# Reshaping a nanobody against a DUF306 protein

A methionine, flanked by a proline and an arginine, marked the loop where this nanobody met its target, a DUF306 domain-containing protein from Actinomycetota. All structures and outcomes described here were predicted by computer, and none was measured in an experiment.

Target sequence: MHPIIGTWDVSLKTPIGTLSAIYIFSDAGGALTGTASTTSEAVPLAAIDCDGPRVTWRQSVTRPMRLNLDFDVVVDGQTLTGHSRAGRLPRTAVTGTRRATRED

Starting nanobody: DVQLVESGGGLVQAGGSLGLSCAASGTTSSISVMGWYRQAPGKQREMVATSLSSGRTDYADSAKGRFTISRDNAKNTVYLQMNSLKPEDTAVYYCNYVLIAFGFIGAEYWGQGTQVTVSS

Computed backbone of the complex, before any changes:
């Protein structure tokens, strides 16, 4: 089981403050799948690839303009850190914390 | 927070030209889309032209060949040059700024609008 599998609270620092999203990675028949969501949107993760603790994937935006974002992170226990990049624009730092599983 | 300051609207004869500008003040983002939308009376607001901070642009079919959007990232300013204006271009033109985060819309801002009136 790859260490990225699970639910993550992921944040991005921006000039208007820290924004966050929920990332869920799952194993579907031996392949990694994932989704990212906010309170208003959810999108699938594409092209998820692993090289040890390093994980890369792609997200697409269609509005207001079409944009592809490439994510490149490293998982270390309960944290992930890395960057996202949209084409030739500067990289944006990404950090995440694994969401604890609640047991009843 | 981001504030948008629009300028350049007014009255022009059909066939004429008009330039709009919009400066974003305050905190800005490296991944952003700025653009122009318009709303004529009794119609829905429609996209006219948009510019990604990388310089990539999109145009509505009604604007292609007549309007040109450009952007100065150092000034956080977007411009719309409108040529060969027609009476159907008459509308309130709104500047729009969208911050993109994680591939989502993180924030969206609108200007107050500027009236463009094209007389026949």
């Amino acid at each position: 089981m790859h260490p990225i599998i699970g639910t993550w609270d992921v944040s991005l620092k921006t000039p208007i403050g820290t924004l966050s999203a929920i990332y869920i990675f799952s194993d579907a028949g031996g392949a990694l799948t994932g989704t990212a969501s906010t309170t208003s949107e959810a999108v699938p993760l594409a092209a998820i690839d692993c090289d040890g603790p390093r994980v890369t994937w792609r997200q697409s935006v269609t509005r207001p303009m079409r944009l592809n974002l490439d994510f490149d992170v490293v998982v270390d226990g309960q944290t992930l850190t890395g960057h996202s990049r949209a084409g030739r624009l500067p990289r944006t730092a990404v950090t995440g914390t694994r969401r604890a599983t609640r047991e009843d | 927070d981001v504030q948008l300051v629009e300028s350049g609207g007014g009255l022009v004869q059909a066939g004429g030209s008009l330039g709009l500008s919009c400066a974003a003040s305050g905190t800005t983002s490296s991944i952003s889309v700025m653009g122009w939308y318009r709303q004529a009376p009794g119609k829905q607001r429609e996209m006219v032209a948009t510019s990604l901070s990388s310089g990539r642009t999109d145009y509505a079919d009604s604007a292609k060949g007549r309007f040109t959007i450009s952007r100065d990232n150092a000034k956080n300013t977007v411009y719309l040059q409108m040529n060969s204006l027609k009476p159907e271009d008459t509308a309130v033109y709104y500047c729009n700024y969208v911050l993109i985060a994680f591939g989502f819309i993180g924030a969206e801002y609108w200007g107050q609008g500027t009236q463009v009136t094209v007389s026949s």

Residues are numbered sequentially along each chain, without an antibody numbering scheme. That methionine, target Met65, lay against binder Val33 in CDR1 and Thr50, Leu52 and Arg56 in CDR2, while CDR3 reached the target's hydrophobic strand residues. Each design was made from the current lead, initially this nanobody.

## 1. Positions 30, 56 and 104

Mutating binder Ser30 to Arg, Arg56 to Asn and Phe104 to Arg gave a design that scored far below the current lead. It could not be placed reliably on the target. Phe104 had covered target Ala21, Ala36, Thr38 and Val43, a largely nonpolar patch that may suit a charge poorly, although the other mutations could share the blame.

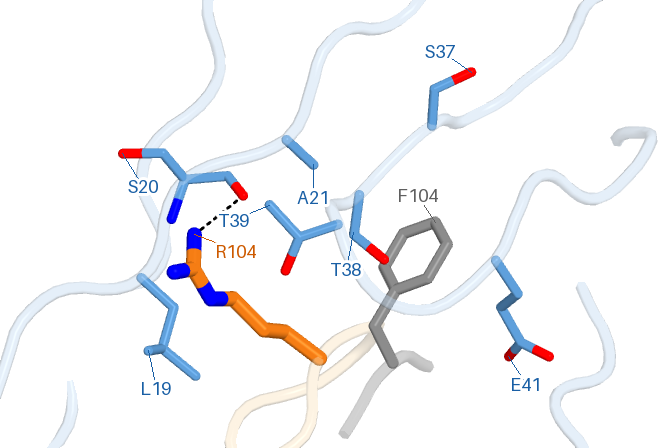
Binder Phe104 to Arg, with the old side chain gray, the new one orange and target residues including Ala21, Thr38 and Glu41 blue. Throughout, dashed lines are the polar contacts of just the one model drawn; some don't hold up in repeat predictions, and the text doesn't count them.

## 2. Positions 31, 56 and 58

Together, Ile31 to Gly, Arg56 to Val and Asp58 to Trp were computed to be strongly unfavorable. No trustworthy complex emerged. Glycine removed the side chain resting on target Leu89, valine could not reproduce arginine's hydrogen bond to the target Arg66 backbone, and tryptophan added bulk beside target Met65. Any of these might have mattered.

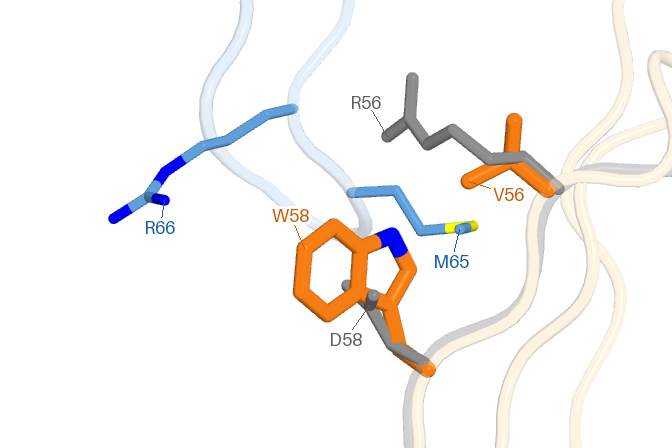
Binder Asp58 to Trp and Arg56 to Val, overlaid on the earlier pose beside target Met65 and Arg66.

## 3. Positions 54 and 56

Ser54 to Asp with Arg56 to Asp scored about level with the current lead and was not kept. Binder Asp54 still lay against target Leu89, whereas Asp56 only grazed target Met65 and lost the bond to the Arg66 backbone. The arginine's contacts therefore seemed dispensable.

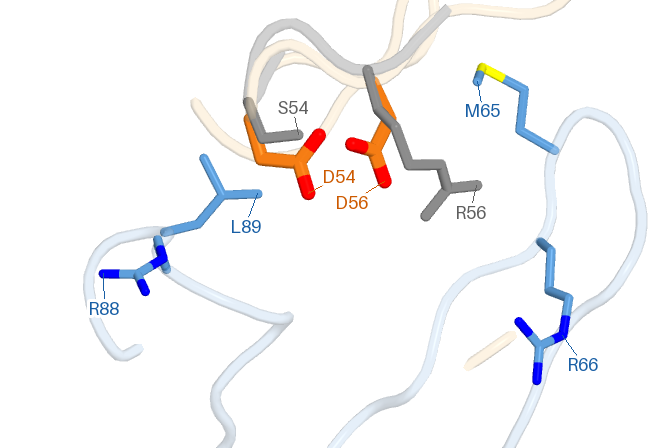
Binder Ser54 to Asp and Arg56 to Asp near target Met65, Arg66, Arg88 and Leu89.

## 4. Positions 52 and 104

With Leu52 to Glu and Phe104 to Tyr, the design scored far below the current lead. Its placement was uncertain. Binder Leu52 had nestled against target Met65 and Leu67, where a carboxylate would probably shed water without finding a partner. Tyrosine's added hydroxyl may also have fitted poorly.

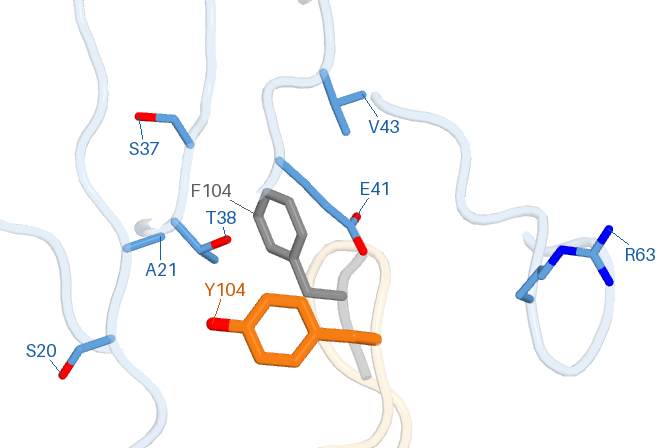
Binder Phe104 to Tyr among target Ala21, Thr38, Glu41 and Val43.

## 5. Position 53

The single mutation Ser53 to Asn was computed to be favorable, and this design became the current lead. Serine had only brushed target Leu89, but the longer asparagine settled against it, as did binder Leu52. Binder Ser30 gained a hydrogen bond to target Thr92, and binder Ile31 reached target Ala86. This closer fit apparently outweighed a lost backbone hydrogen bond from binder Ile105 to target Glu41.

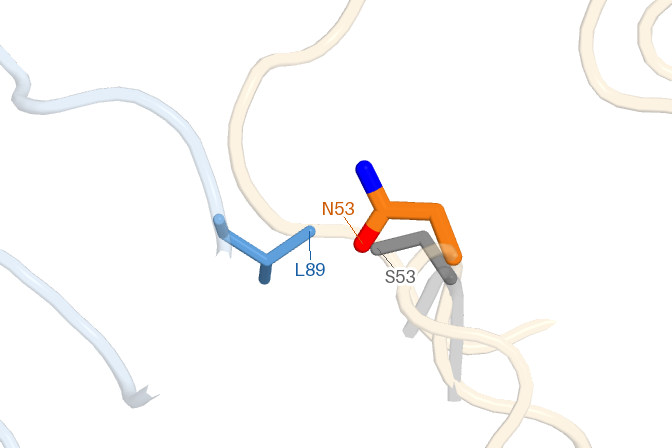
Binder Ser53 to Asn beside target Leu89.

## 6. Positions 28, 29 and 106

Thr28 to Ser, Ser29 to Met and Gly106 to Ile together scored above the current lead, and all were carried forward. Binder Met29 now met target Thr14, and binder Ile106 met target Leu19, where their small predecessors had hardly reached the surface. Ser28 stayed peripheral. Added nonpolar contact plausibly helped, even though binder Leu99 left target Thr14.

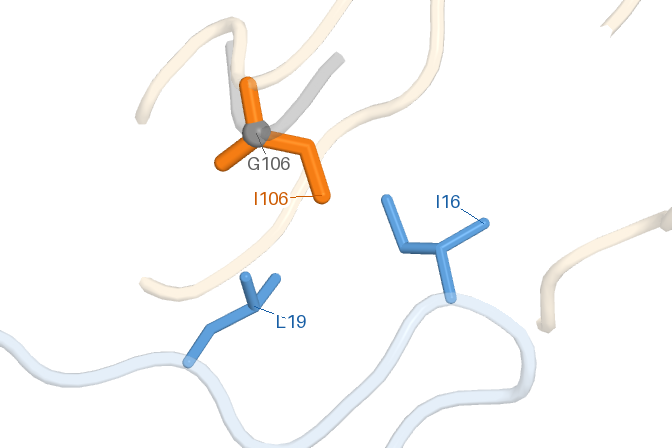
Binder Gly106 to Ile near target Ile16 and Leu19.

## 7. Positions 28, 105 and 106

The combination of Ser28 to Ile, Ile105 to Val and Ile106 to Gly was computed to be unfavorable. Shortening binder residues 105 and 106 cost their close contacts with target Pro64 and Leu19, respectively, while Ile28 merely skimmed target Pro15. The result suggested that this stretch of CDR3 benefited from hydrophobic bulk.

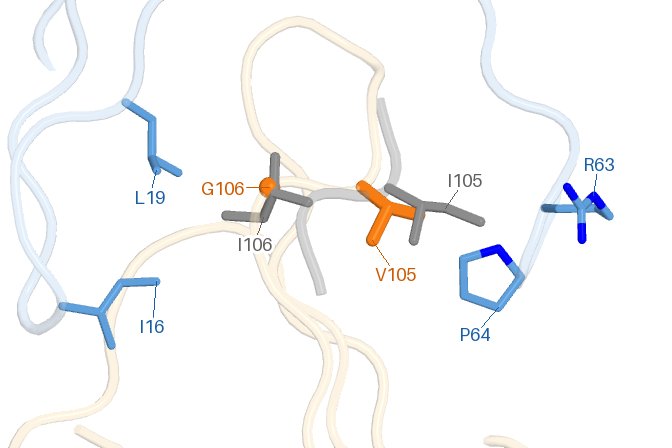
Binder Ile105 to Val and Ile106 to Gly with target Ile16, Leu19, Arg63 and Pro64.

## 8. Positions 31, 100 and 103

A design carrying Ile31 to Glu, Ile100 to Thr and Gly103 to Glu scored far below the current lead. It had no dependable binding geometry. Binder Ile31 had touched target Ala86 and Leu89, Ile100 had touched target Val61, and Gly103 had sat near target Val61 and Leu69. Polar and charged replacements probably suited these greasy surroundings badly.

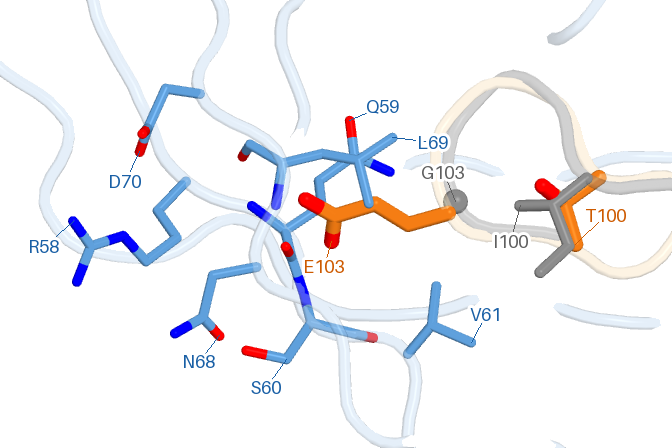
Binder Gly103 to Glu and Ile100 to Thr, overlaid on the earlier pose near target Gln59, Val61 and Leu69.

## 9. Positions 54 and 100

Ser54 to Gln paired with Ile100 to Pro scored below the current lead. Binder residue 54 let go of target Leu89, and residue 100 switched from target Val61 to Leu67. Binder Ile31 also traded target Ala86 and Leu89 for Pro15, hinting at a wider shift, perhaps because proline constrained the CDR3 backbone.

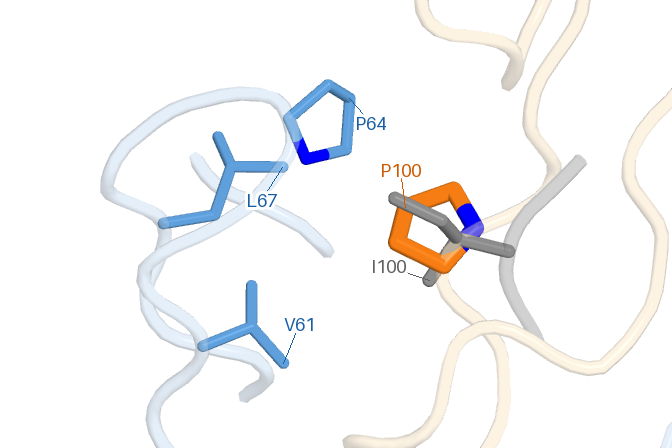
Binder Ile100 to Pro near target Val61, Pro64 and Leu67.

## 10. Positions 102 and 104

Changing Phe102 to Leu and Phe104 to Gln was computed to be roughly neutral, so the current lead stayed. Binder Leu102 sat among target Val10, Leu12, Leu19 and Phe71, preserving the backbone hydrogen bond to target Gln59. Binder Gln104 covered less surface but hydrogen-bonded to target Thr38, and binder Glu108 gained a salt bridge with target Arg63. Neither aromatic ring appeared essential.

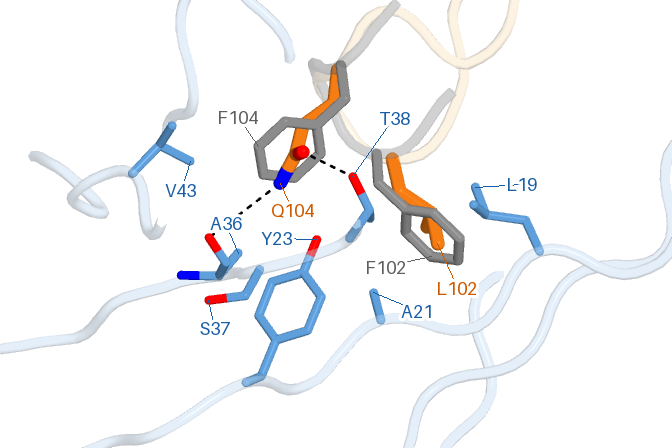
Binder Phe102 to Leu and Phe104 to Gln with target Leu19, Tyr23, Thr38 and Val43.

## 11. Positions 28, 31 and 53

Ser28 to Thr, Ile31 to Val and Asn53 to Trp were jointly computed to be very unfavorable. Binder Thr28 reached target Pro15, and Val31 exchanged target Ala86 for Leu67. Trp53 held on to target Leu89, but binder Leu52 and Ser54 lost it. The large indole may have displaced its neighbors, and new CDR3 contacts did not compensate.

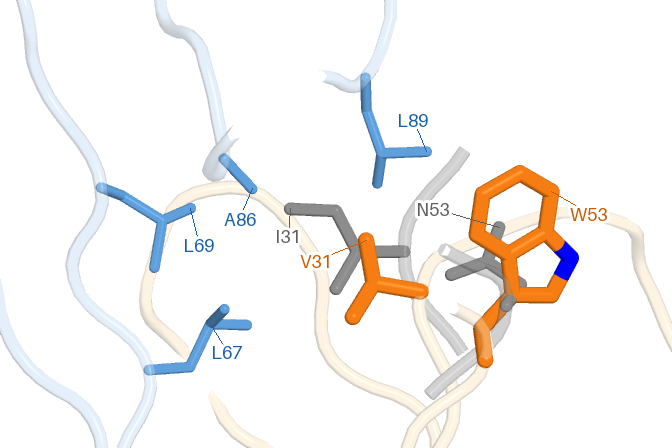
Binder Ile31 to Val and Asn53 to Trp near target Leu67, Leu69, Ala86 and Leu89.

## 12. Positions 31, 52 and 56

After Ile31 to Phe, Leu52 to Val and Arg56 to Lys, the design scored far below the current lead. Binder Phe31 met target Pro15 instead of Ala86 and Leu89, while the shorter Val52 kept target Met65 but lost Leu67 and Leu89. Lysine preserved arginine's contacts, making the hydrophobic swaps the likelier cause.

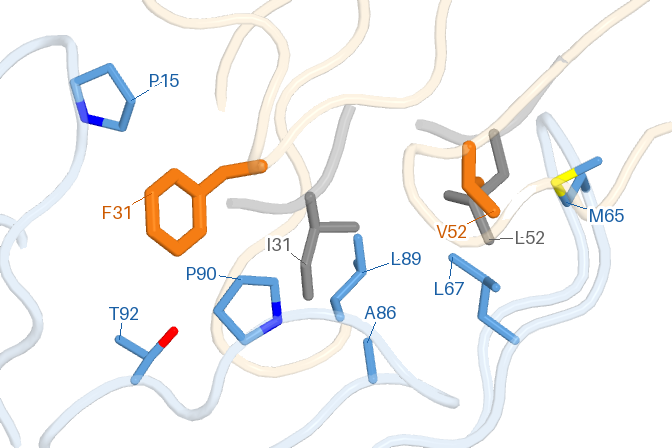
Binder Ile31 to Phe and Leu52 to Val with target Pro15, Met65, Leu67, Ala86 and Leu89.

## 13. Positions 102 and 103

Phe102 to Leu with Gly103 to Ala scored above the current lead and replaced it. Binder Leu102 fitted against target Leu12, Leu19 and Phe71, retaining the backbone bond to Gln59. Alanine's methyl reached target Gln59 and Leu69, which glycine had scarcely touched, and binder Ile105 and Glu108 engaged target Arg63. Filling a small gap plausibly helped, though neither mutation was tested alone.

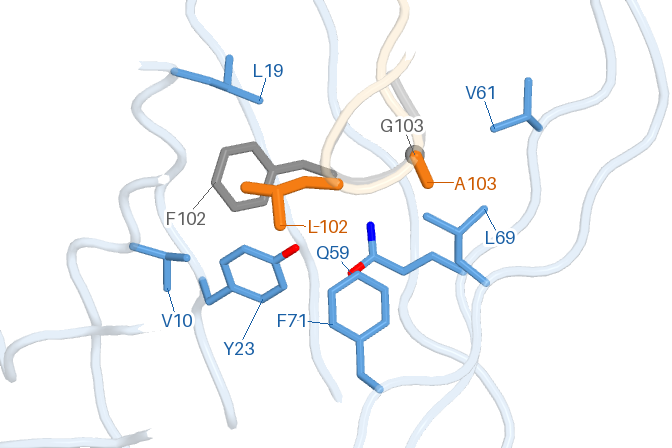
Binder Phe102 to Leu and Gly103 to Ala among target Leu19, Gln59, Leu69 and Phe71.

## 14. Position 56

On its own, Arg56 to Asp scored about the same as the current lead and was not adopted. The binder exchanged its hydrogen bond to the target Arg66 backbone for a salt bridge with target Arg88. Either charge could apparently find a partner here.

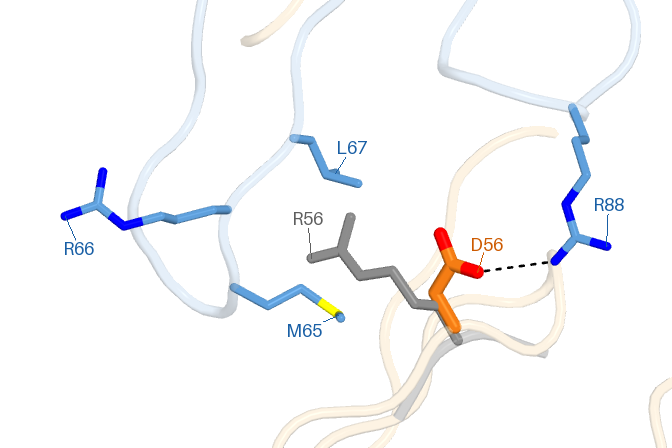
Binder Arg56 to Asp near target Met65, Arg66 and Arg88.

## 15. Positions 100 and 103

Ile100 to Val and Ala103 to Ser were computed to make little difference, leaving the current lead in place. Binder Val100 lost steady contact with target Val61. Ser103 stayed against target Leu69 and hydrogen-bonded to Gln59, suggesting room for a small polar side chain.

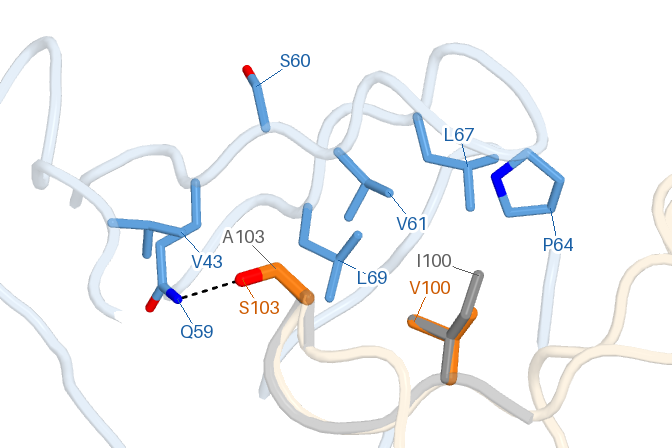
Binder Ala103 to Ser and Ile100 to Val with target Gln59, Val61 and Leu69.

## 16. Positions 27, 51 and 54

Combining Thr27 to Asn, Ser51 to Asn and Ser54 to His produced a design that scored below the current lead. Binder Asn27 still met target Pro15, Asn51 still grazed target Met65, and His54 remained on target Leu89. These contacts did not explain the decline.

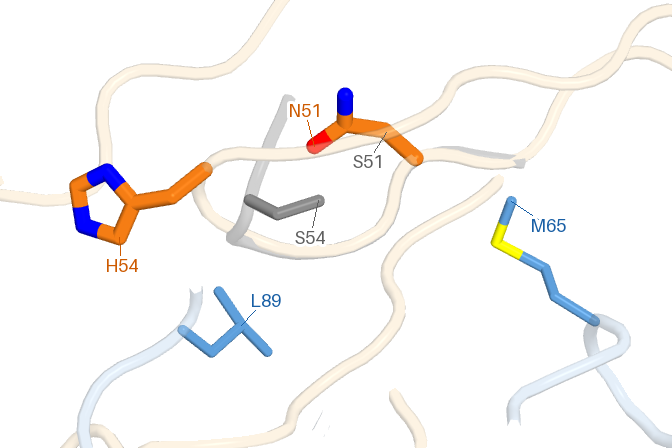
Binder Ser54 to His and Ser51 to Asn beside target Met65 and Leu89.

## 17. Positions 52 and 98

Leu52 to Met with Val98 to Arg was computed to be highly unfavorable. Binder Met52 kept target Met65 and Leu67 but lost Leu89. Arg98 stayed on target Pro64, while binder Ile105 and Glu108 both parted from target Arg63. The new positive charge may have disturbed that arginine, although the change at 52 could also have contributed.

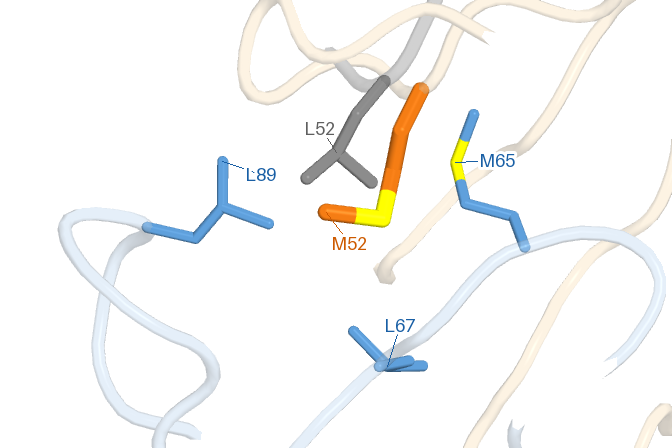
Binder Leu52 to Met with target Met65, Leu67 and Leu89.

## 18. Positions 53 and 106

The design with Asn53 to Phe and Ile106 to Met scored below the current lead. Binder Phe53 lost target Leu89 and found no lasting partner. Met106 retained target Thr14, Ile16 and Leu19 and added Gly17 and Thr18, so wider coverage there was not enough to improve the design.

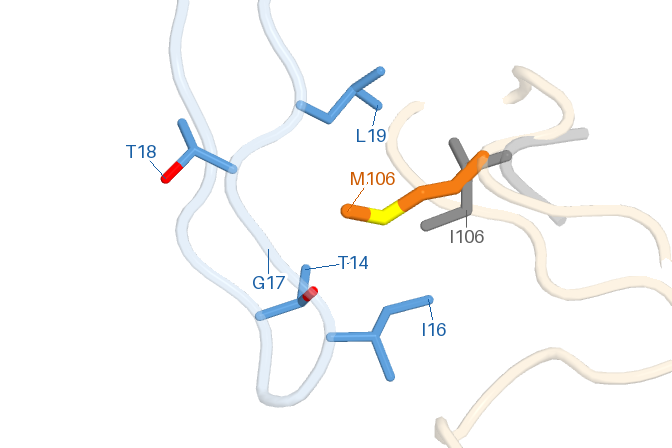
Binder Ile106 to Met along target Thr14, Ile16, Gly17, Thr18 and Leu19.

## The resulting nanobody

Design 13 was the best overall and scored far above the starting nanobody. It carried Thr28 to Ser, Ser29 to Met, Ser53 to Asn, Phe102 to Leu, Gly103 to Ala and Gly106 to Ile, and its interface was predicted with confidence.

Final sequence: DVQLVESGGGLVQAGGSLGLSCAASGTSMSISVMGWYRQAPGKQREMVATSLNSGRTDYADSAKGRFTISRDNAKNTVYLQMNSLKPEDTAVYYCNYVLIALAFIIAEYWGQGTQVTVSS

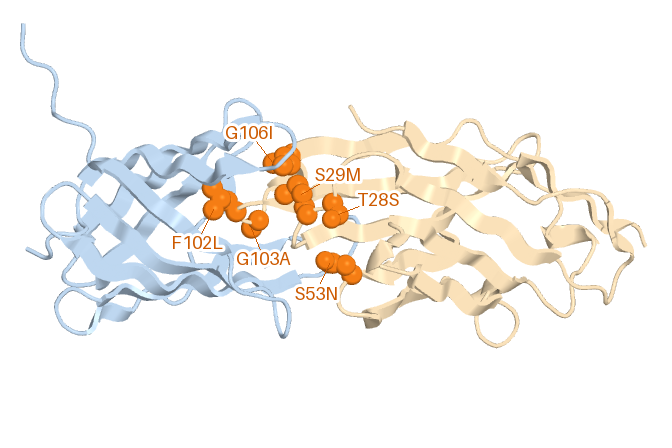
The whole final complex, with the target pale blue, the binder pale orange and side chains that differ from the start as orange spheres.

## What the predictions favored

The predictions favored a binder that held target Met65, Leu67, Ala86 and Leu89 with medium-sized side chains: aliphatic Ile31 and Leu52, supported by Asn53, the only mutation shown to help on its own. In CDR3, they favored leucine at 102 against target Leu12, Leu19 and Phe71, a small alanine or serine at 103, and isoleucine at 106 against target Leu19. Binder Met29 on target Thr14, and binder Ile105 and Glu108 on target Arg63, rounded out the modelled interface.

Binder position 56 tolerated either charge, and 104 accepted glutamine alongside Leu102. The changes to avoid, all inferred from combined mutations, were charges at 31, 52, 98, 103 or 104, aromatic rings at 31 or 53, proline at 100 and possibly tyrosine at 104. Above all, every design seen to give up contact with target Leu89 scored below the lead it came from.